# Reading a nanobody interface on a Deinococcus sensory transduction regulator

The target is a sensory transduction regulator from Deinococcus, possibly just one domain of it. The site considered here spans helices, strands and nearby loops, and mixes hydrophobic side chains with acidic ones.

Target sequence: MTLHPAAHASSPLTEDLVTALRQLGLQADWLDDGALVEVGDHRIVLDVTRGGEGEVLVRAHMPLDIFVEEDSLPDSLMGLNLMNQTLDFGTLLLDPVEEEAEDDTPGTFAIVGRTVIWLGGTGPADVQRLSTHLHRFEAEVFNSLESAVNSAGAMTA

The binder is a nanobody, a single antibody domain with the loops CDR1, CDR2 and CDR3.

Starting sequence: DVQLVESGGGLVQAGGSLRLSCAASGFTSRYSLDYWGRQAPGKGREWVSGITGRGSYTAYAKSVKGRFTISRDNAKNTLYLQMNNLKPEDTALYYCARKKSLWGPNDYWGQGTQVTVSS

This is the structural model for those sequences.
């Protein structure tokens, strides 16, 4: 994603949110239609929309750069379902990777963390709540991945 | 057929460094999660570090973060673990593994390479 002011302008709402996140000390930047923030070892894409009464809806997507081939979907869907039952701050889901229409190759899916939070606005207390939520979500996803990998390491040899 | 072969283990003094290698064949880097694990004598397996097939995501166990670096060279189909500031508690059989699916039965393992850190 390229940040080019000539083609797109950030919304005032997104600019307010990025500014407030930066004031908390987070690395945050504008995107074409949202924001990018670094939390722990992850980069999180924020989609920000205005709700009623000055409220703000933040949808956050955390790509994990981990992919699942179509022939592994049943095991992966079951695993994600079980893992999601242990998450407090969001979910892990599969997003299809776009492919050419003429391609007969089995589909590929990306694992993405998703969380959603309502804010009363973009003031300091609101942005602190967002920051805390994102950090908690990032941490629980990291711990869940570590646990899943450790479980896979339980060999009989 | 897929294969993982570790090398680079050995005996090293505390504070020293080693670089482990894991040669992979039959995999594509774009669809794999690779990781290093270790097993000390009489203990269970411990996750050490993981990397995605394109290398854009890495993660580390807290016990090694800042000291170990996972990387890959996709042109050579090789996974690396650079281990710095080694401690006696890092002594273990180190193995690489690959998950084709995070939760599926298709995990693949190497035989491991021994790392021994003397005080």
């Amino acid at each position: 994603m390229t940040l080019h002011p000539a083609a797109h302008a950030s919304s005032p709402l997104t600019e307010d949110l990025v500014t407030a996140l930066r004031q908390l000390g987070l690395q945050a930047d504008w995107l074409d239609d949202g924001a990018l923030v670094e939390v722990g070892d992850h980069r999180i894409v924020l989609d920000v929309t205005r709700g009623g009464e000055g409220e703000v809806l933040v949808r956050a997507h955390m790509p994990l750069d981990i992919f699942v081939e179509e022939d592994s979907l049943p095991d992966s869907l079951m695993g994600l379902n079980l893992m999601n039952q242990t998450l407090d701050f969001g979910t892990l889901l599969l997003d299809p990777v776009e492919e050419e229409a003429e391609d007969d190759t089995p589909g590929t899916f990306a694992i993405v963390g998703r969380t959603v939070i309502w804010l009363g606005g973009t003031g300091p207390a609101d942005v602190q709540r967002l920051s805390t939520h994102l950090h908690r979500f990032e941490a629980e996803v990291f711990n869940s991945l570590e646990s899943a990998v450790n479980s896979a390491g339980a060999m009989t040899a | 057929d897929v294969q993982l072969v570790e090398s680079g283990g050995g005996l090293v003094q505390a504070g020293g460094s080693l670089r482990l290698s894991c040669a992979a064949s039959g995999f594509t880097s774009r669809y794999s999660l690779d990781y290093w694990g270790r097993q000390a004598p009489g203990k269970g397996r411990e996750w050490v570090s993981g990397i995605t097939g394109r290398g854009s995501y890495t993660a580390y166990a807290k016990s090694v973060k800042g000291r170990f670096t996972i990387s890959r060279d996709n042109a050579k189909n090789t996974l690396y673990l650079q281990m710095n500031n080694l401690k006696p508690e890092d002594t273990a059989l180190y193995y690489c593994a690959r998950k084709k699916s995070l939760w599926g039965p298709n995990d693949y393992w190497g035989q491991g390479t021994q790392v021994t850190v003397s005080s």

All structures and binding outcomes here come from computation, not measurement. Residues are numbered sequentially along each chain, not by an antibody scheme. Each variant makes one substitution in the incumbent, the best design so far, and is compared with it.

## CDR1 and the end of the target's last helix

What happens if we change the binder's Leu33 to Tyr? The starting design has no reliable placement on the target, so the leucine has no contacts we can assign.

The variant is predicted to bind far better and becomes the incumbent. Tyr33 lies against the target's Val149, Ala152 and Gly153 and hydrogen-bonds to the backbone of Val149 and Gly153. The small residues here probably leave room for a flat ring and expose backbone to its hydroxyl.

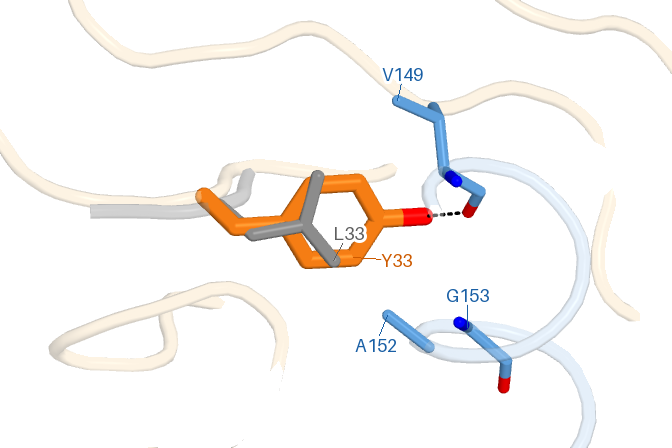
Leu33 to Tyr beside target Val149, Ala152 and Gly153, with the old binder overlaid on the new pose, the old side chain gray, the new one orange and target residues blue. Dashes in these pictures mark polar contacts in a single prediction; some don't hold up in repeat predictions, and the text doesn't count them.

## CDR2 and an acidic loop

The binder's Arg54 rests against the target's Asp65 and Phe67 and forms a salt bridge with the aspartate. What comes of changing Arg54 to Ser?

Predicted binding is worse, so Arg54 stays. Serine hydrogen-bonds to the side chain and backbone of Asp65. Elsewhere, binder Arg30 reaches Phe67, while binder Lys99 loses its hydrogen bond to the backbone of target Ala152. A short, neutral side chain apparently cannot replace arginine's combination of charge and reach.

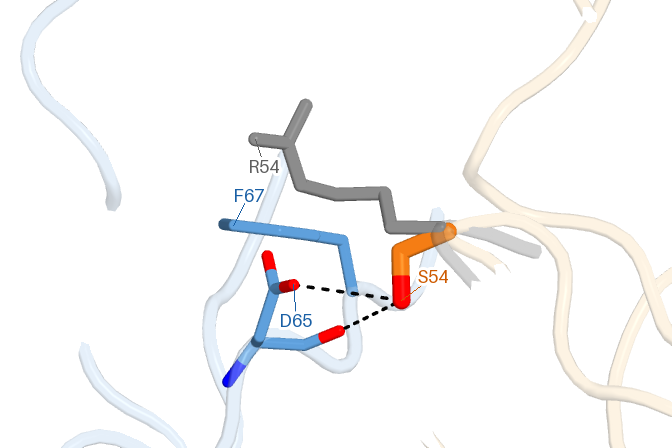
Arg54 to Ser, with target Asp65 and Phe67.

## CDR3 and the helical face

Trp103 of the binder covers the target's Asp75, Ser76, Gly79, Leu80, Met83 and Ile111. How does Trp103 to Leu fare?

It is predicted to bind far worse, with no dependable pose, and the tryptophan is kept. Glycine can leave a hollow on a helix surface, and a broad ring probably fits over Gly79 in a way that branched leucine cannot.

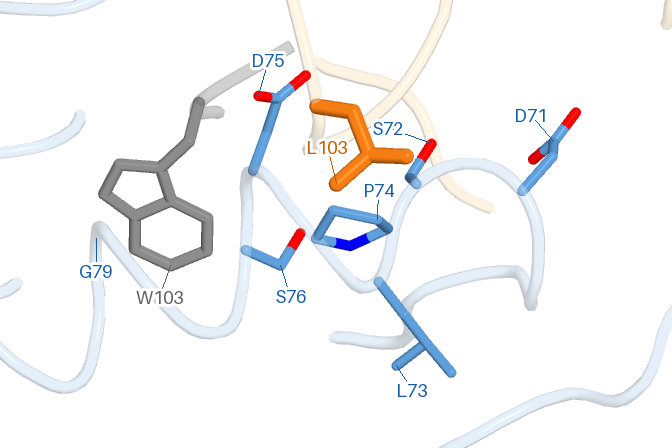
Trp103 to Leu, overlaid on the incumbent's pose, with target residues including Asp75, Ser76 and Gly79.

What about Ser101 to Arg, where the binder's serine only grazes the target's Ser72 and Ser76?

This variant is predicted to bind far worse and cannot be placed reliably, so Ser101 remains. Acidic target residues lie nearby, but there may be too little room for arginine. A light contact need not mean there is space to fill.

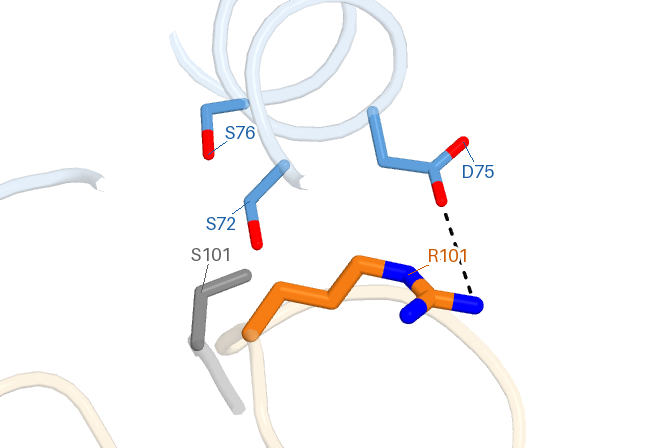
Ser101 to Arg, with target Ser72, Asp75 and Ser76.

## CDR2 between strand and helix

The binder's Tyr57 nestles among the target's His42, Leu64, Ile66, Phe142 and Leu145, hydrogen-bonding to His42 and the Leu64 backbone. What would you expect from Tyr57 to Leu?

The prediction is worse binding, and the incumbent stands. Leucine still meets Ile66, Phe142 and Leu145 and adds target Glu146 and Val149, but it cannot make tyrosine's hydrogen bonds. Other binder contacts rearrange too, with Tyr33 losing its hold on target Gly153. Hydrophobic contact seems to be only part of what Tyr57 supplies.

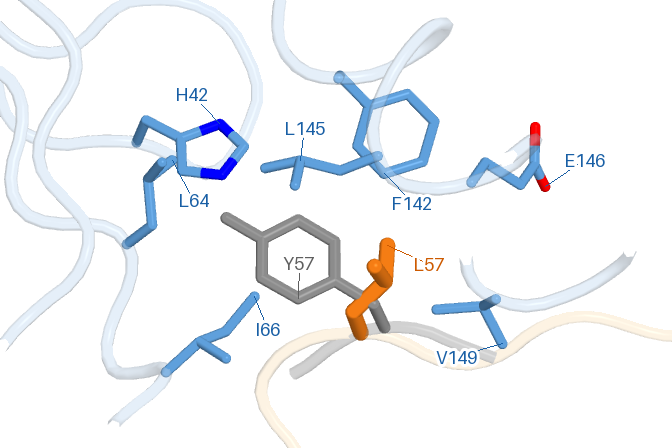
Tyr57 to Leu among target His42, Leu64, Ile66, Phe142, Leu145, Glu146 and Val149.

And Tyr57 to Gly, which takes the side chain out of that same pocket?

This too is predicted to bind worse and is set aside. Glycine makes no lasting contact, and the binder shifts. Its Phe27, Ser29 and Arg30 find new contacts, while its Tyr31 leaves the target's Phe67, Glu69 and Thr108. Tyr57 therefore appears to help set the orientation of the whole nanobody.

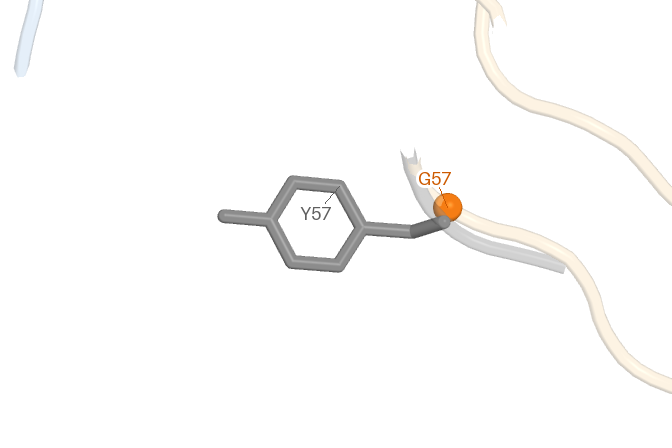
Tyr57 to Gly, with the old binder overlaid on the new pose and no target residue near enough to draw.

How does the pocket around target His42 and Phe142 respond to Tyr57 to Gln?

Modelled binding is far worse, no trustworthy pose emerges, and Tyr57 is retained. Glutamine can form hydrogen bonds, but burying its amide among hydrophobic residues may cost more than leaving the pocket empty. Of the residues tried here, only tyrosine pairs a large nonpolar surface with a polar tip.

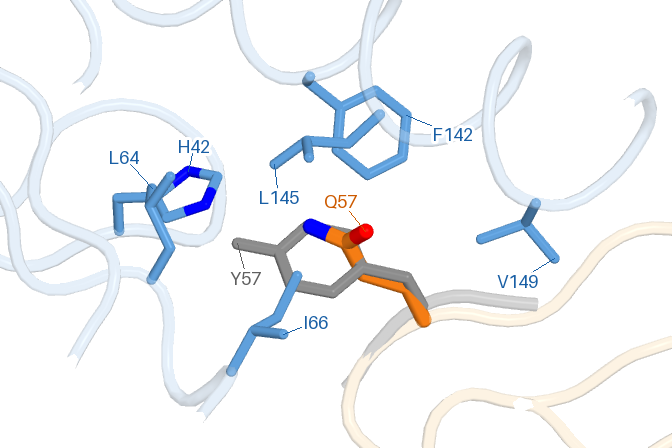
Tyr57 to Gln, overlaid on the incumbent's pose, with target His42, Leu64, Ile66, Phe142, Leu145 and Val149.

## CDR3 and CDR1 along the acidic edge

Lys100 of the binder forms a salt bridge with the target's Asp71. Where does Lys100 to Tyr leave us?

It leaves a design predicted to bind far worse, without a settled pose, so the lysine stays. Losing the charge pair is a likely cause, although the ring's bulk could also contribute.

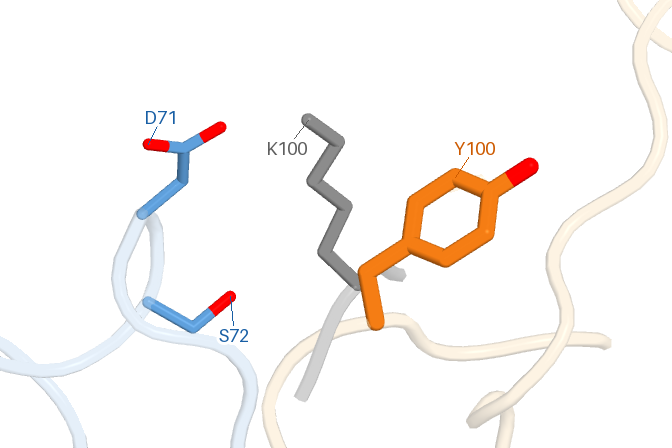
Lys100 to Tyr, with target Asp71 and Ser72.

The binder's Tyr31 lies across the target's Phe67, Glu69 and Thr108. What does Tyr31 to Ile do?

Binding is predicted to be far worse, and the complex has no reliable arrangement. Tyr31 is kept. Isoleucine branches close to the backbone and probably cannot spread over these strand residues as a ring does.

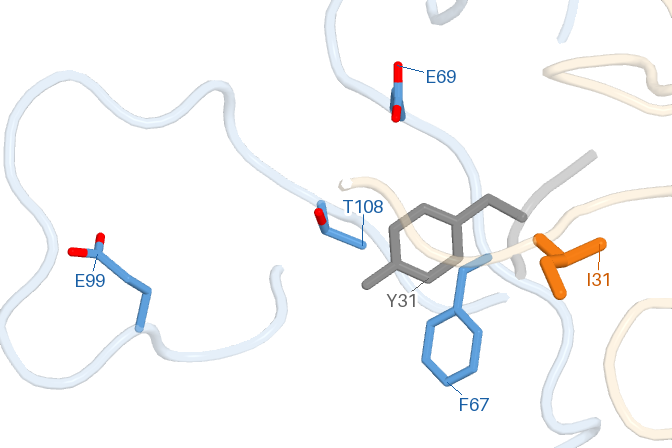
Tyr31 to Ile, with target Phe67, Glu69, Glu99 and Thr108.

Next door, the binder's Arg30 has no consistent contact with the target. What follows from Arg30 to Gln?

The variant is predicted to bind better and takes over as incumbent, carrying Gln30 alongside Tyr33. Glutamine has no consistent partner either, so the contacts do not explain the gain.

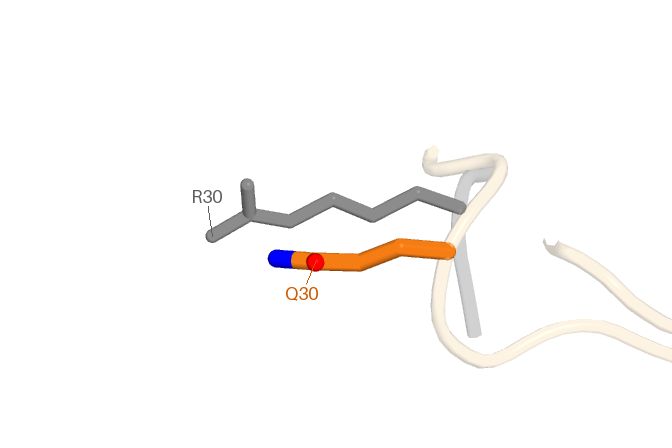
Arg30 to Gln, with no target residue near enough to draw.

## CDR3 around the target's Asp75

Return to the binder's Trp103, spread over the target helix from Asp75 to Met83 and reaching Ile111. How does Trp103 to Phe compare?

Predicted binding is about the same, and the incumbent keeps its tryptophan. Phenylalanine preserves the helix contacts and gives up Ile111. Set beside the leucine variant, this suggests that an aromatic face matters more than tryptophan's full size.

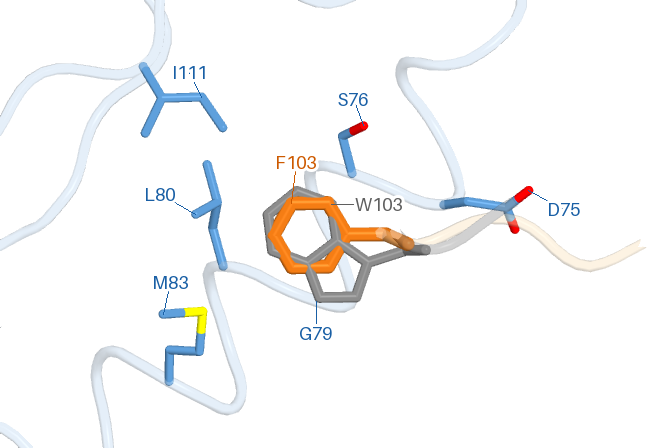
Trp103 to Phe, with target Asp75, Ser76, Gly79, Leu80, Met83 and Ile111.

The binder's Gly104 just brushes the target's Asp75. What is the effect of Gly104 to Ala?

The design is predicted to bind better, and Ala104 joins the incumbent. Alanine itself still only brushes Asp75. Farther away, binder Tyr31 gains contact with target Val68 and binder Tyr35 with target Gly153, while binder Lys99 loses its hydrogen bond to the backbone of target Ala152. Alanine restricts backbone motion, so it may help indirectly by steadying CDR3.

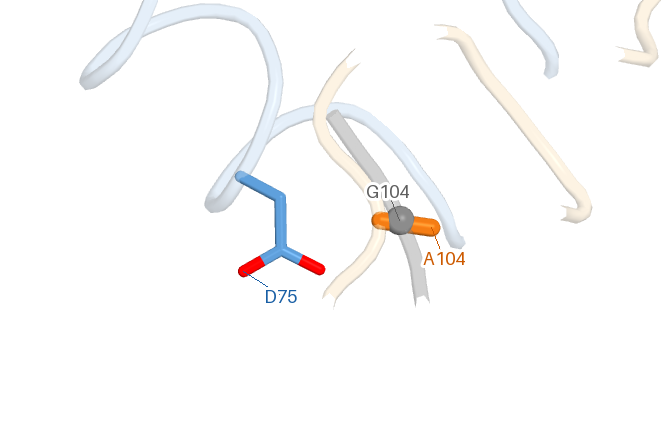
Gly104 to Ala beside target Asp75.

## The CDR1 tyrosines

Tyr33 of the binder sits against the target's Val149, Ala152 and Gly153, hydrogen-bonded to the backbone there. What happens with Tyr33 to Arg?

This variant is predicted to bind far worse and is not carried forward. Arginine still touches Val149 and bonds to its backbone, but loses Ala152 and Gly153. Binder Tyr35 also leaves Gly153, and binder Tyr31 leaves target Thr108. A flexible, charged chain seems poorly matched to this uncharged patch.

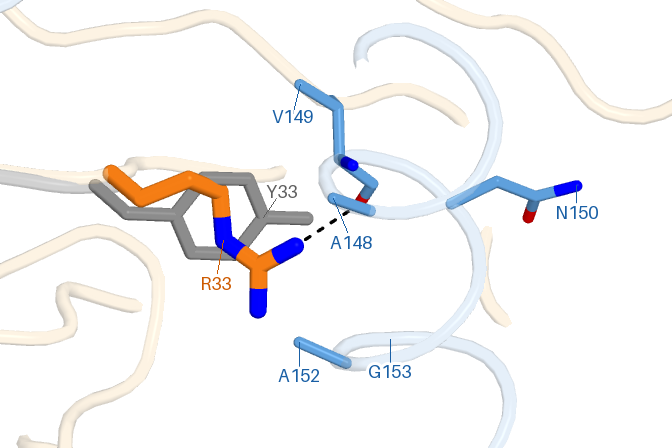
Tyr33 to Arg, with target Ala148, Val149, Asn150, Ala152 and Gly153.

The binder's Tyr31 now touches the target's Phe67, Val68, Glu69 and Thr108. What do you make of Tyr31 to Val?

Predicted binding is worse, and the tyrosine stays. Valine has no stable contact, although binder Ser29 picks up a hydrogen bond to Glu69. Like isoleucine, it probably lacks the ring's reach. Its penalty is milder, but the incumbent has changed in between, so the two are not directly comparable.

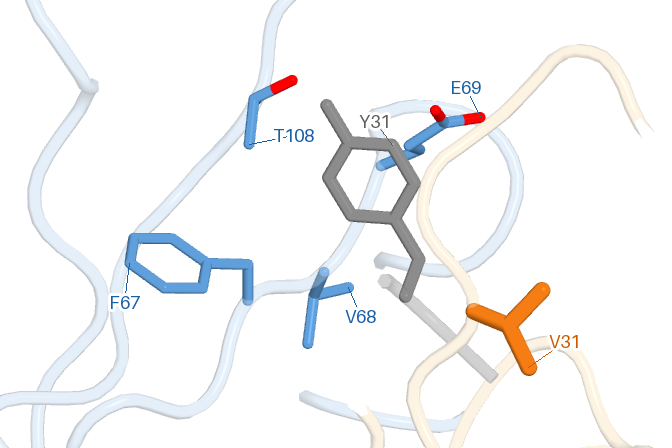
Tyr31 to Val, with target Phe67, Val68, Glu69 and Thr108.

What if we change Tyr33 to Leu, putting the starting residue where the ring meets target Val149, Ala152 and Gly153?

The result is predicted to bind far worse, leaving the incumbent in place. Leucine touches Val149 and Ala152 but loses Gly153 and the backbone hydrogen bonds. Binder Tyr31 comes away from target Phe67, Val68 and Glu69, while binder Gln30 and Lys100 engage Glu69. The later substitutions apparently do not make Tyr33 dispensable.

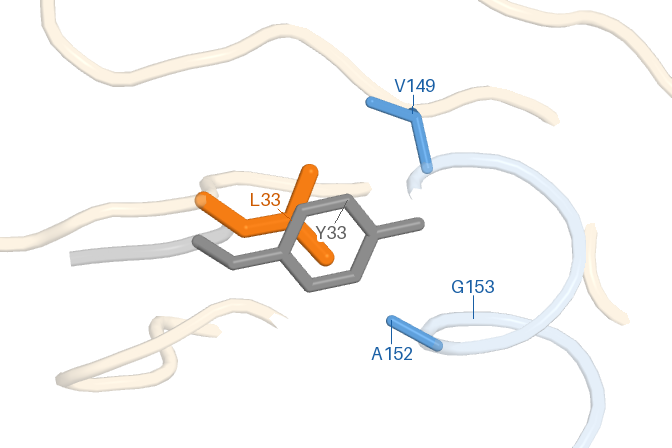
Tyr33 to Leu, with target Val149, Ala152 and Gly153.

And Tyr33 to Phe, which offers that same patch the ring without its hydroxyl?

It is predicted to bind worse, so Tyr33 remains. Phenylalanine keeps contact with target Val149, Ala152 and Gly153 but makes no hydrogen bonds to them. The loss is smaller than with leucine or arginine, suggesting that ring and hydroxyl each contribute.

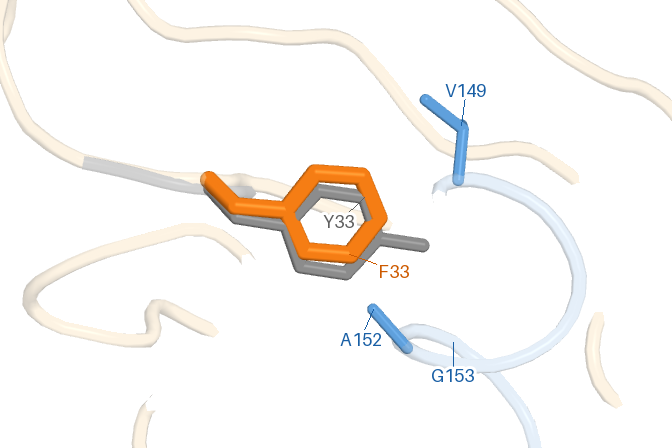
Tyr33 to Phe, with target Val149, Ala152 and Gly153.

## The flank of CDR3

Pro105 of the binder makes only glancing contact with the target's Asp75. What does Pro105 to Arg bring?

Predicted binding is essentially unchanged, and the incumbent keeps Pro105. Arginine forms a salt bridge with Asp75, and binder Tyr35 gains a hydrogen bond to target Thr156. Competition from water, or the loss of proline's rigidity, may offset these additions.

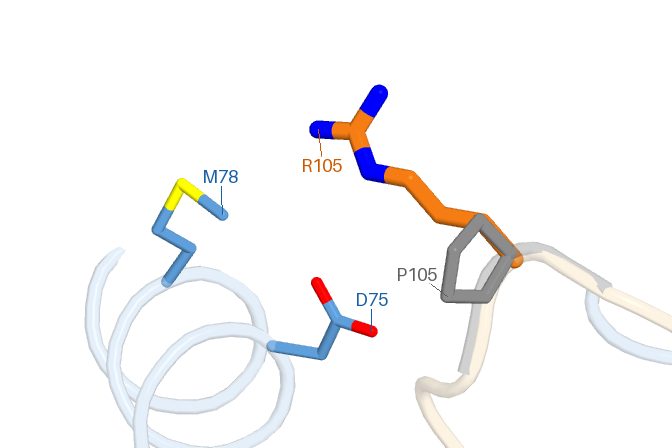
Pro105 to Arg, with target Asp75 and Met78.

## The whole interface

The best design of the series carries Leu33 to Tyr, Arg30 to Gln and Gly104 to Ala. It is predicted to bind far better than the start, with a confidently modelled interface.

Final sequence: DVQLVESGGGLVQAGGSLRLSCAASGFTSQYSYDYWGRQAPGKGREWVSGITGRGSYTAYAKSVKGRFTISRDNAKNTLYLQMNNLKPEDTALYYCARKKSLWAPNDYWGQGTQVTVSS

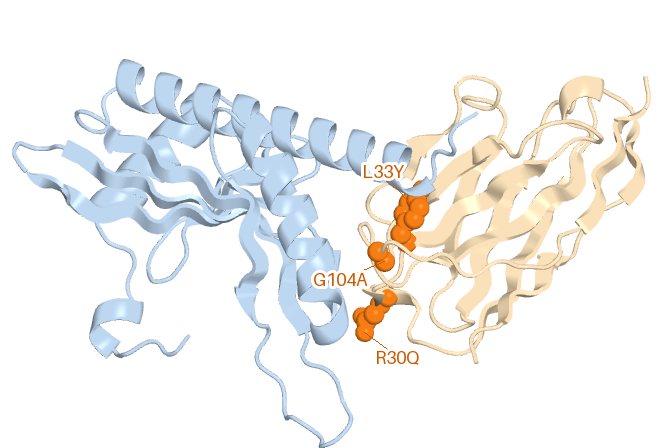
The whole final complex, with the target pale blue, the binder pale orange and the side chains that differ from the start as orange spheres.

What, then, does this target want from a binder? The predictions favor aromatic side chains on its separate patches. Tyrosine is preferred at binder positions 33 and 57, where the ring supplies contact and hydrogen bonds tie it to the target. Position 31 favors tyrosine across the strands, and position 103 accepts tryptophan or phenylalanine against the helix.

Around these rings, the predictions favor the positive charges of binder Arg54 and Lys100, facing target Asp65 and Asp71 respectively, although an added salt bridge from position 105 brings no clear gain. They also prefer glutamine at 30 and alanine at 104, despite little or no direct contact. They argue against replacing the rings with nonaromatic residues, removing the Tyr33 hydroxyl, giving up the existing salt bridges, or putting a residue as large as arginine in place of Ser101.